# Designing a minibinder for a lecithin retinol acyltransferase family protein

The surface covered by the binder is made mostly of loops, with a short stretch of strand alongside, and mixes aromatic side chains with charged ones and backbone groups. It belongs to a lecithin retinol acyltransferase family protein from Dialister, possibly one domain of it.

Target: MAIGKKKVHPGDILVVERRDKLYFHYAVYVGNGRIIHYASDTGDWGEHIYIHEASLKEFTHDVPVIKICTFPEDSTLPGYHLYSAEETVERARSRLGEEKYDLFFNNCEHFAVWCKTNISNSRQIPNIFRGTAANPIIQLCKSQIIPTFHL

Starting binder, 93 residues: MSYKFEGPMQLVDDSILEVTNVKIDAENKTLSADVKLTYKDGTIVSESASGTVDVKKGEAKLEPSENASKKMKLLTEDIGQHIARRYKYQLKQ

The two are predicted to dock like this:
Amino acid sequence: MAIGKKKVHPGDILVVERRDKLYFHYAVYVGNGRIIHYASDTGDWGEHIYIHEASLKEFTHDVPVIKICTFPEDSTLPGYHLYSAEETVERARSRLGEEKYDLFFNNCEHFAVWCKTNISNSRQIPNIFRGTAANPIIQLCKSQIIPTFHL
Amino acid sequence: MSYKFEGPMQLVDDSILEVTNVKIDAENKTLSADVKLTYKDGTIVSESASGTVDVKKGEAKLEPSENASKKMKLLTEDIGQHIARRYKYQLKQ
Repeated sequence: MAIGKKKVHPGDILVVERRDKLYFHYAVYVGNGRIIHYASDTGDWGEHIYIHEASLKEFTHDVPVIKICTFPEDSTLPGYHLYSAEETVERARSRLGEEKYDLFFNNCEHFAVWCKTNISNSRQIPNIFRGTAANPIIQLCKSQIIPTFHL
Repeated sequence: MSYKFEGPMQLVDDSILEVTNVKIDAENKTLSADVKLTYKDGTIVSESASGTVDVKKGEAKLEPSENASKKMKLLTEDIGQHIARRYKYQLKQ
């Protein structure tokens, strides 16, 4: 029985669908049924958007499945580094309480991916308008789907 | 204080959402933004959405054209609400 491939582990980047399958939401799993994400207390798009710890149950709510993003061992993207599980969790914790006033950045995505890979939606990421690559962060991520009842 | 709108956002259906040219006039309570969706087949849908905002209440009505898709109408609603709520939050600081 390959139970390990169907479980979340600290340092995993978790992704769920929100608002009736309109938006993705991202978090870093930090163990013991807890995540760290860039969101509000009242939802993903609330008044106080900041980096905080929350329960995995709140993160998954009613969605039937989650995705786990995995990233390549290396990349030609400047600044790319694949952090260990422990390093990813520590990077997430290092930014607890931080907030930005950006309205439509994938703050949750940029934060979670940065924890794992050091890549952010800054000048390190090519402009979407220059080519066929829509979002370099998405191209780095491969997903594994896990039914939420296994959590 | 300024809001920085950077980079595209990938939606669940693999389209890319971009919001640009955000204009807020808190005194006259107006809000506008350009909203663009790029689909993976290369199709581009663009709207110049406009409407009202009350930054003190954190409320907005941002609407695209009447013939815009239901998805675009939902997106502009959410965009307007986020802008209004973030400005309200900044005023408290």

All structures and statements about binding here come from calculation, and none from experiment. Each variant carries one or two mutations in the binder and is compared with the template, the best design up to that point.

## The strand patch and the binder's second strand

The first variant combines L75→M and K92→R, and predicted affinity holds level. Both sit in the binder's helix. Methionine keeps leucine's contact with target L22 but loses target Y23, while arginine preserves lysine's salt bridge to target E47. Each retains the old chemistry, and the template stays.

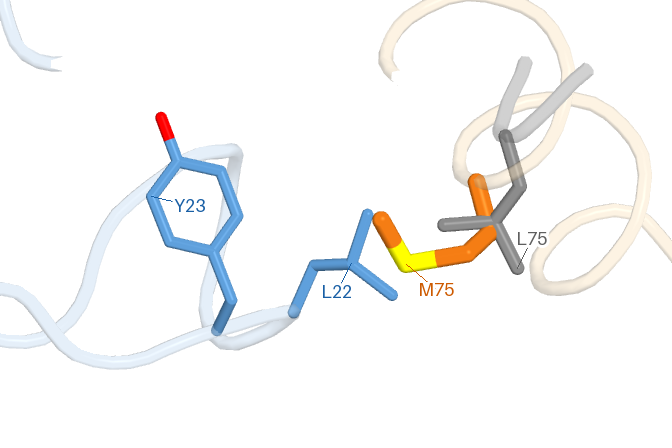
L75→M beside target L22 and Y23, with the old side chain gray, the new one orange and target residues blue. The close-ups each come from a single predicted structure, whose polar contacts are dashed; only those that persist from model to model count as bonds in the text.

With M1→S and Q10→E, predicted affinity is again about the same. Position 1 has no lasting target contact in either form. In the second strand, position 10 trades a contact with target I138 for a salt bridge to target R130, without net benefit.

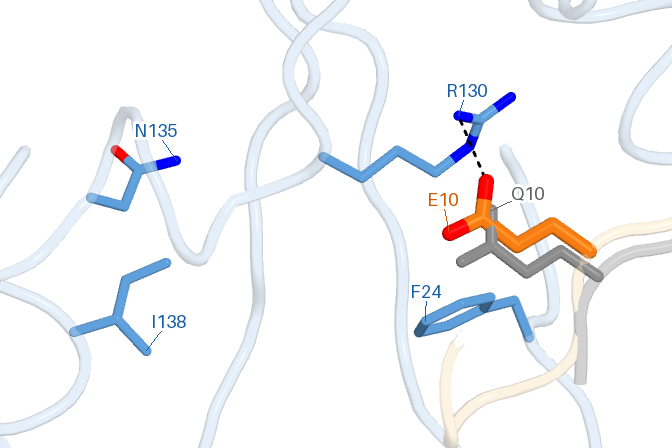
Q10→E with target F24, R130, N135 and I138.

L75→E decreases predicted affinity sharply. The leucine rests against target L22 and Y23, and with glutamate the complex can no longer be modelled reliably. Since methionine is tolerated, the likely problem is burying a charge against nonpolar side chains.

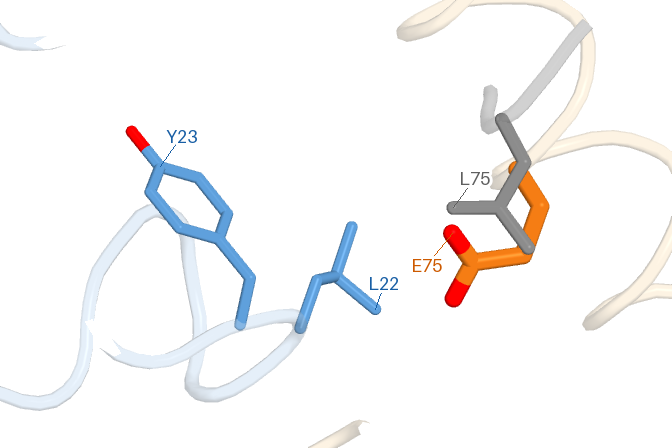
L75→E next to target L22 and Y23.

Predicted affinity increases with E6→L. The glutamate, in the second strand, only grazes target N121, whereas leucine nestles against target L103, F104 and F105. Covering this hydrophobic loop plausibly outweighs a few contacts lost elsewhere. This variant becomes the template.

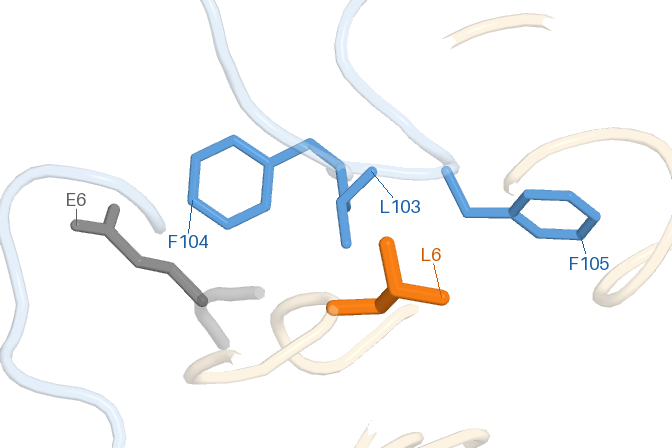
E6→L with target L103, F104 and F105, the old binder superimposed on the new pose.

D14→L brings a large decrease in predicted affinity, and no dependable binding mode emerges. The aspartate, in the third strand, has no persistent target contact, so the contacts do not explain the loss. It may help shape the neighbouring binder loop.

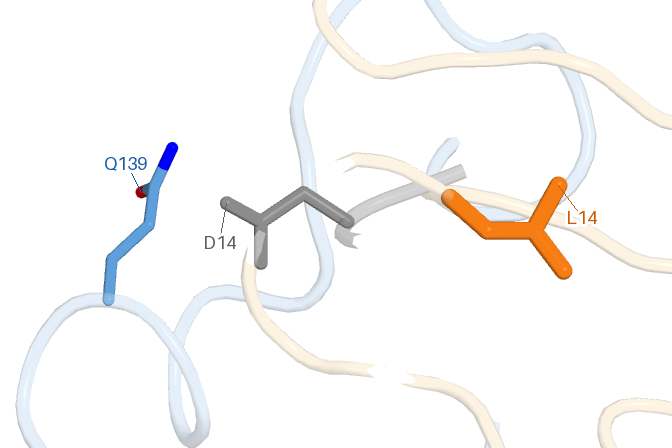
D14→L shown with target Q139.

## Along the binder's strands and helix

Pairing P8→V with Q90→M increases predicted affinity. In the second strand, valine keeps proline's backbone hydrogen bond to target N106 and adds contact with target F129. Near the helix end, methionine extends glutamine's contact with target Y101 to D102 and L103 as well. Binder K88 and K92 lose their salt bridges to target E47. Added nonpolar contact may compensate, though neither mutation can be credited alone. Both enter the template.

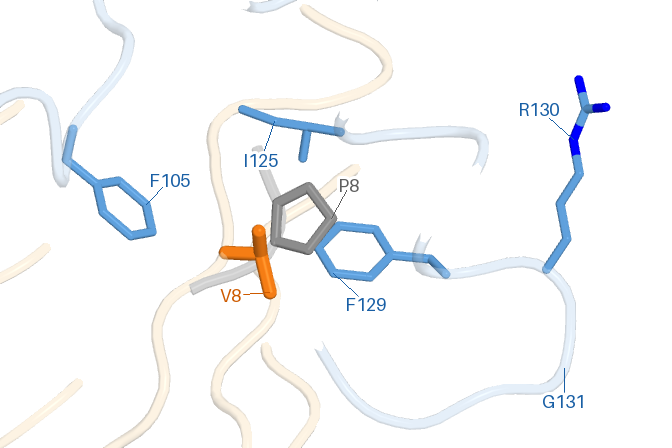
P8→V with target F105, I125, F129, R130 and G131.

For V12→I with D78→Q, predicted affinity decreases. Isoleucine keeps the loop valine's contacts with target E17 and K21 through F24, including the backbone hydrogen bond to L22. In the helix, aspartate's salt bridge to target R19 becomes a neutral hydrogen bond, and glutamine leaves target Y23 for W45. The missing charge is a reasonable suspect, but crowding by isoleucine cannot be excluded.

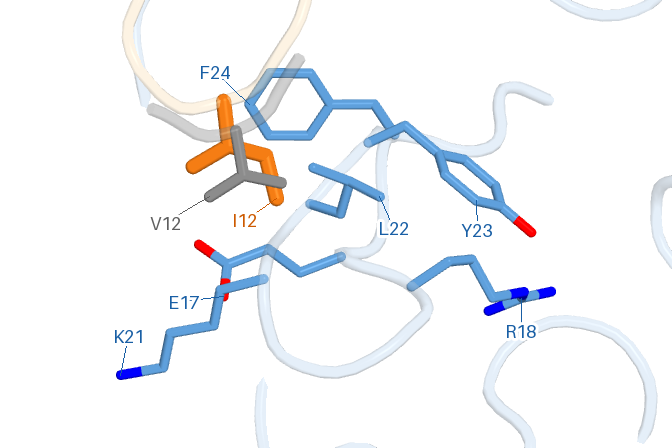
V12→I among target E17, R18, K21, L22, Y23 and F24.

Q10→V leaves predicted affinity essentially unchanged. Glutamine now only brushes target F24, E109 and I138, and valine is similarly peripheral, with I137 replacing I138. The template is kept.

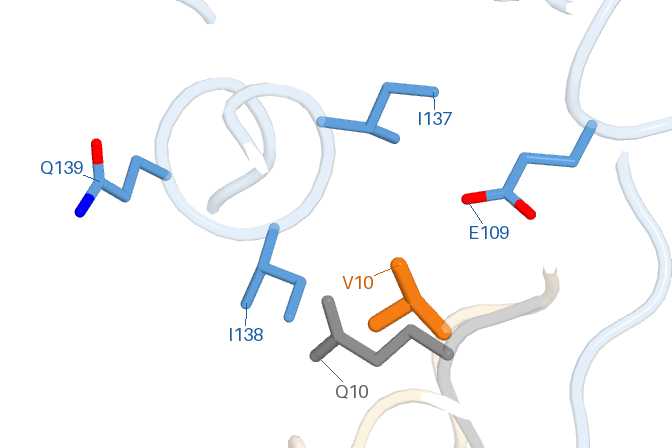
Q10→V near target E109, I137, I138 and Q139.

Y3→K together with Q10→R makes no appreciable difference to predicted affinity. In the first strand, tyrosine lies against target L103 and F104, while lysine scarcely reaches L103. Arginine makes firmer contact with target F24. The effects could offset each other, but position 10 has now accepted acidic, nonpolar and basic residues, suggesting that it contributes little.

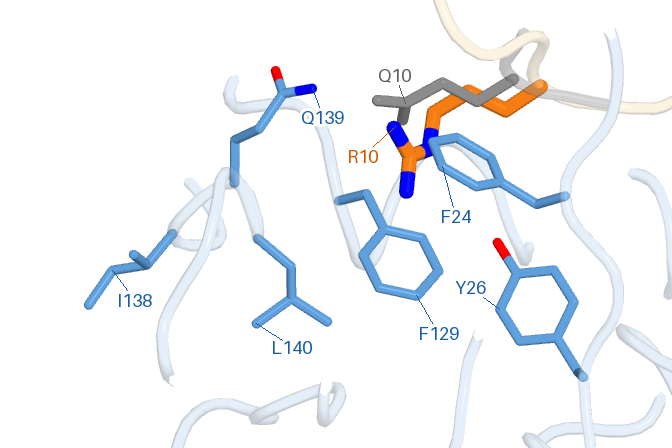
Q10→R with target F24, Y26, F129, I138, Q139 and L140.

Predicted affinity also stays steady with Y3→H. The smaller ring retains target L103 and gives up F104, so that second contact appears dispensable. Tyrosine remains in the template.

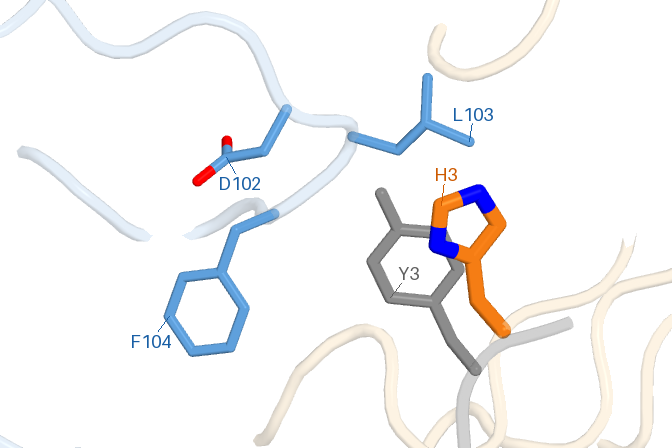
Y3→H beside target D102, L103 and F104.

## Around the target's aromatic loops

Combining F5→Y and I83→Y decreases predicted affinity. Either ring at loop position 5 meets target F129. In the helix, isoleucine hardly reaches target L103, whereas tyrosine hydrogen-bonds to its backbone. However, binder L6 and V19 both lose target F105. The added bulk may disturb that packing, though the two mutations cannot be separated.

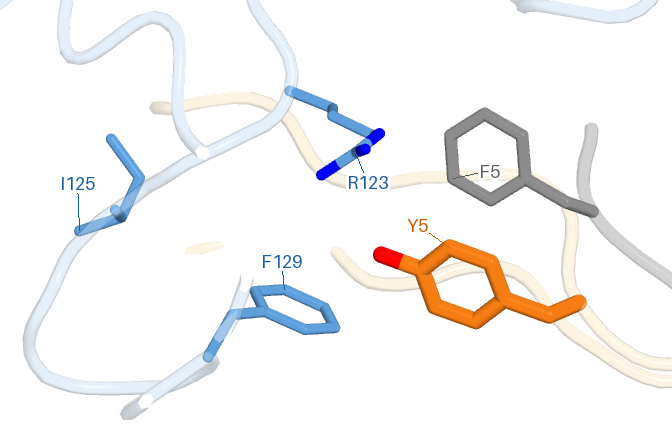
F5→Y with target R123, I125 and F129.

The variant carrying L17→F and R85→N increases predicted affinity. Position 17, in the third strand, has no stable target contact before or after. In the helix, asparagine keeps arginine's contacts with target G46 and E47 and adds a hydrogen bond to the backbone of target W45. Binder L6 also gains a backbone hydrogen bond with target F105. A short polar side chain may suit this glycine-containing loop, but F17 could contribute through the binder's fold. Both mutations are carried forward.

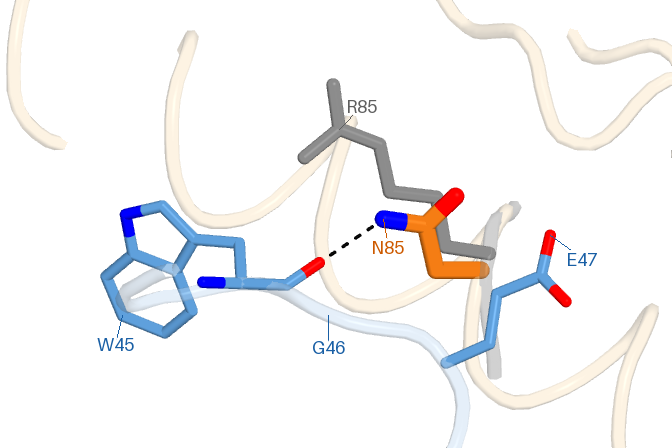
R85→N against target W45, G46 and E47.

G7→S lowers predicted affinity. Serine presses against target F105, which glycine only skims, but neighbouring binder L6 loses both its packing and its backbone hydrogen bond with that residue. Even a small side chain seems to hinder the second strand's close approach.

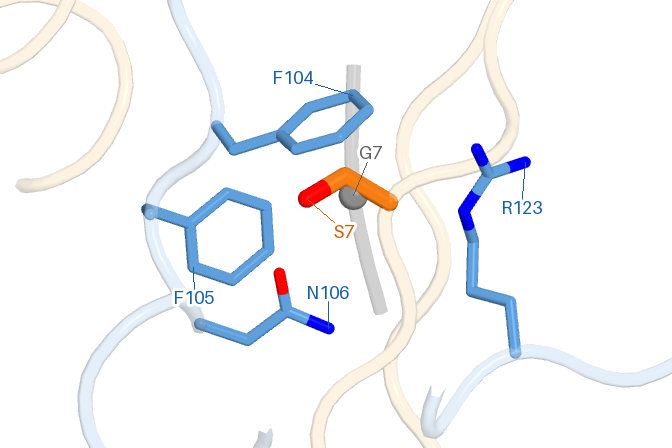
G7→S with target F104, F105, N106 and R123.

Predicted affinity decreases steeply for L11→H with H82→Y, and the model finds no trustworthy placement for the binder. In the template, strand residue L11 contacts target Y23. Helix residue H82 touches target W45 and F105 and hydrogen-bonds to the backbone of target L103 and F104. Tyrosine may be too long for that arrangement, or histidine too polar at position 11.

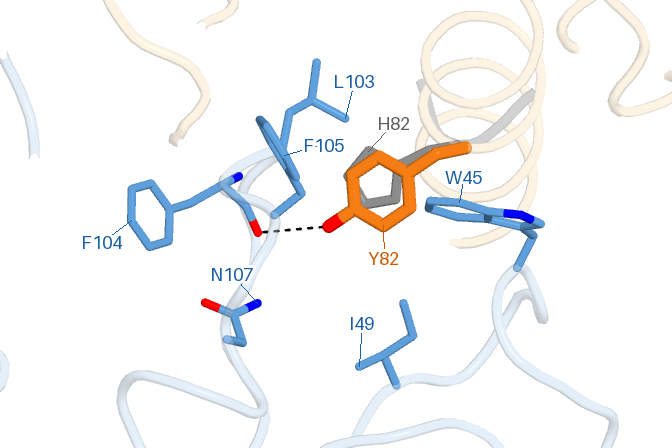
H82→Y among target W45, I49, L103, F104, F105 and N107.

L6→F causes a large decrease in predicted affinity. Phenylalanine still contacts target L103 and F105, but the backbone hydrogen bond to F105 disappears. Binder Y3 also loses its hydrogen bond to the target L103 backbone and its contact with F104. Given leucine's advantage over both glutamate and phenylalanine, this site appears to select for shape as well as hydrophobicity.

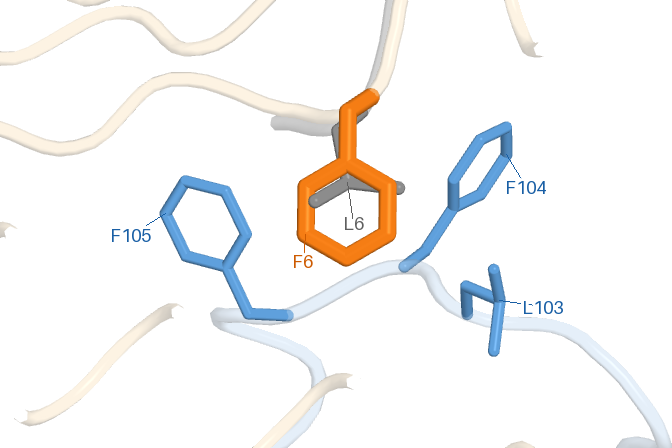
L6→F against target L103, F104 and F105.

## The second strand and the helix's polar contacts

With M9→I and L11→V, predicted affinity decreases greatly. Position 9 keeps target Y23 and F105 but exchanges N106 for W45, and position 11 moves from target Y23 to L22. The hydrogen bonds from binder Y3 and L6 to the target backbone are lost too. These shorter, beta-branched side chains may seat the second strand differently, although either could be responsible.

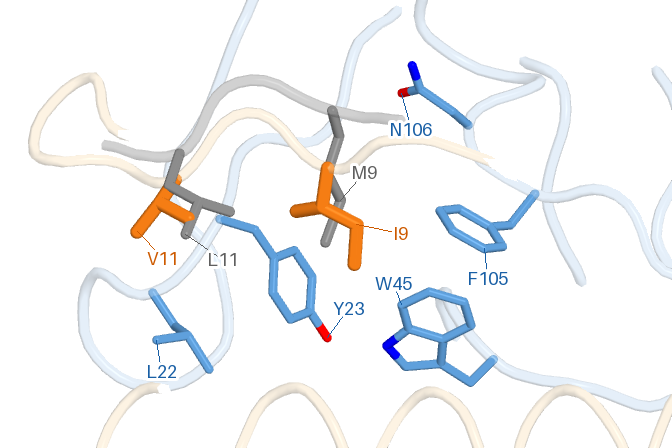
M9→I and L11→V with target L22, Y23, W45, F105 and N106.

Y3→V plus R86→F produces a large drop in predicted affinity. Valine loses tyrosine's hold on target L103 and F104. In the helix, arginine hydrogen-bonds to the backbone of target E47, K100 and D102 and touches I49. Phenylalanine lies against target Y101, D102 and L103 but cannot supply those bonds, and binder L6 loses its contacts as well. Earlier tolerance at position 3 points toward R86 as the main loss, without isolating it.

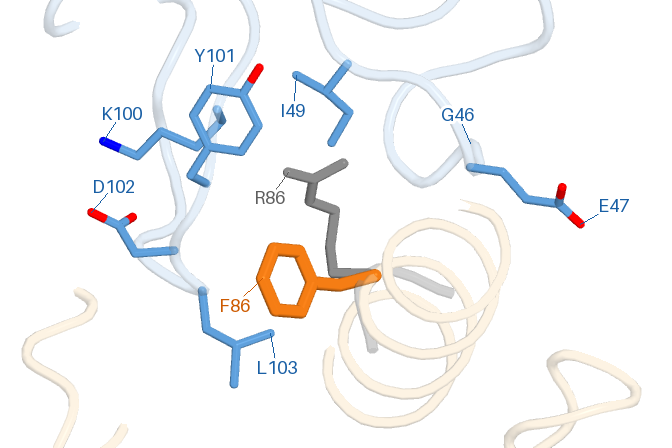
R86→F with target G46, E47, I49, K100, Y101, D102 and L103.

For L11→A with G42→P, the decrease in predicted affinity is large. The binder shifts on the target: alanine meets target I138 where leucine met Y23, and binder Y3 loses target L103 and F104. Position 42, in the sixth strand, has no regular target contact either way, though proline could strain the fold. Every variant replacing L11 fares much worse in prediction, but each includes a second mutation.

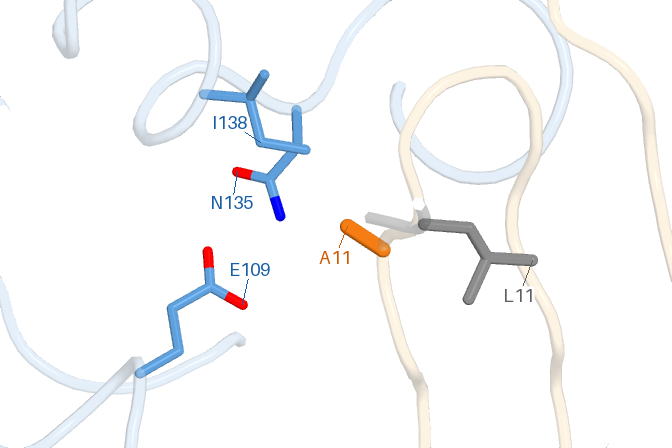
L11→A with target E109, N135 and I138, the old binder superimposed on the new pose.

## The whole interface

The best design is the template carrying E6→L, P8→V, L17→F, R85→N and Q90→M. Its predicted affinity is far higher than that of the starting binder, and its interface is modelled with confidence.

Final binder: MSYKFLGVMQLVDDSIFEVTNVKIDAENKTLSADVKLTYKDGTIVSESASGTVDVKKGEAKLEPSENASKKMKLLTEDIGQHIANRYKYMLKQ

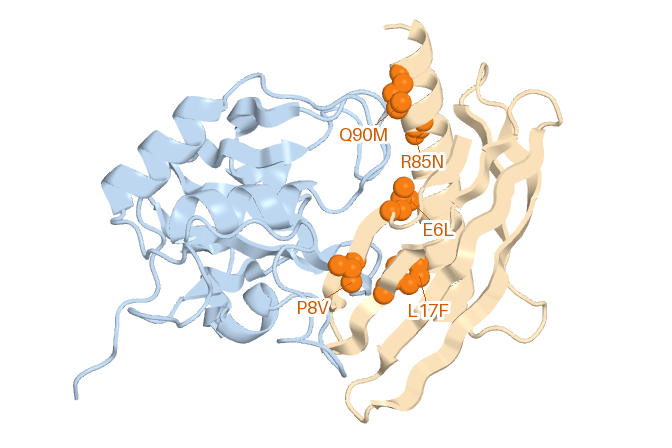
The final complex, with the target pale blue, the binder pale orange and side chains that differ from the start as orange spheres.

The predictions favor nonpolar side chains of fitting shape over two target patches. Around target L103 to F105, they favor leucine at binder position 6 beside glycine at 7, which seems to let the backbones pair. Around target L22 and Y23, they favor keeping binder M9, L11 and V12, with leucine or methionine at 75. Binder V8 and M90 belong to the preferred design, though their benefit is known only as a pair.

On the helix, the favored polar groups are binder D78 against target R19, and H82, N85 and R86 bonding to the target's loop backbones. This evidence also comes from paired mutations. Binder position 10 tolerates varied chemistry, and position 3 tolerates some change.

The predictions argue against glutamate at binder position 75, phenylalanine at 6, serine at 7 and leucine at 14. They also suggest caution with larger aromatic rings at 82, 83 and 86, where added contact may come at the expense of existing packing and hydrogen bonds.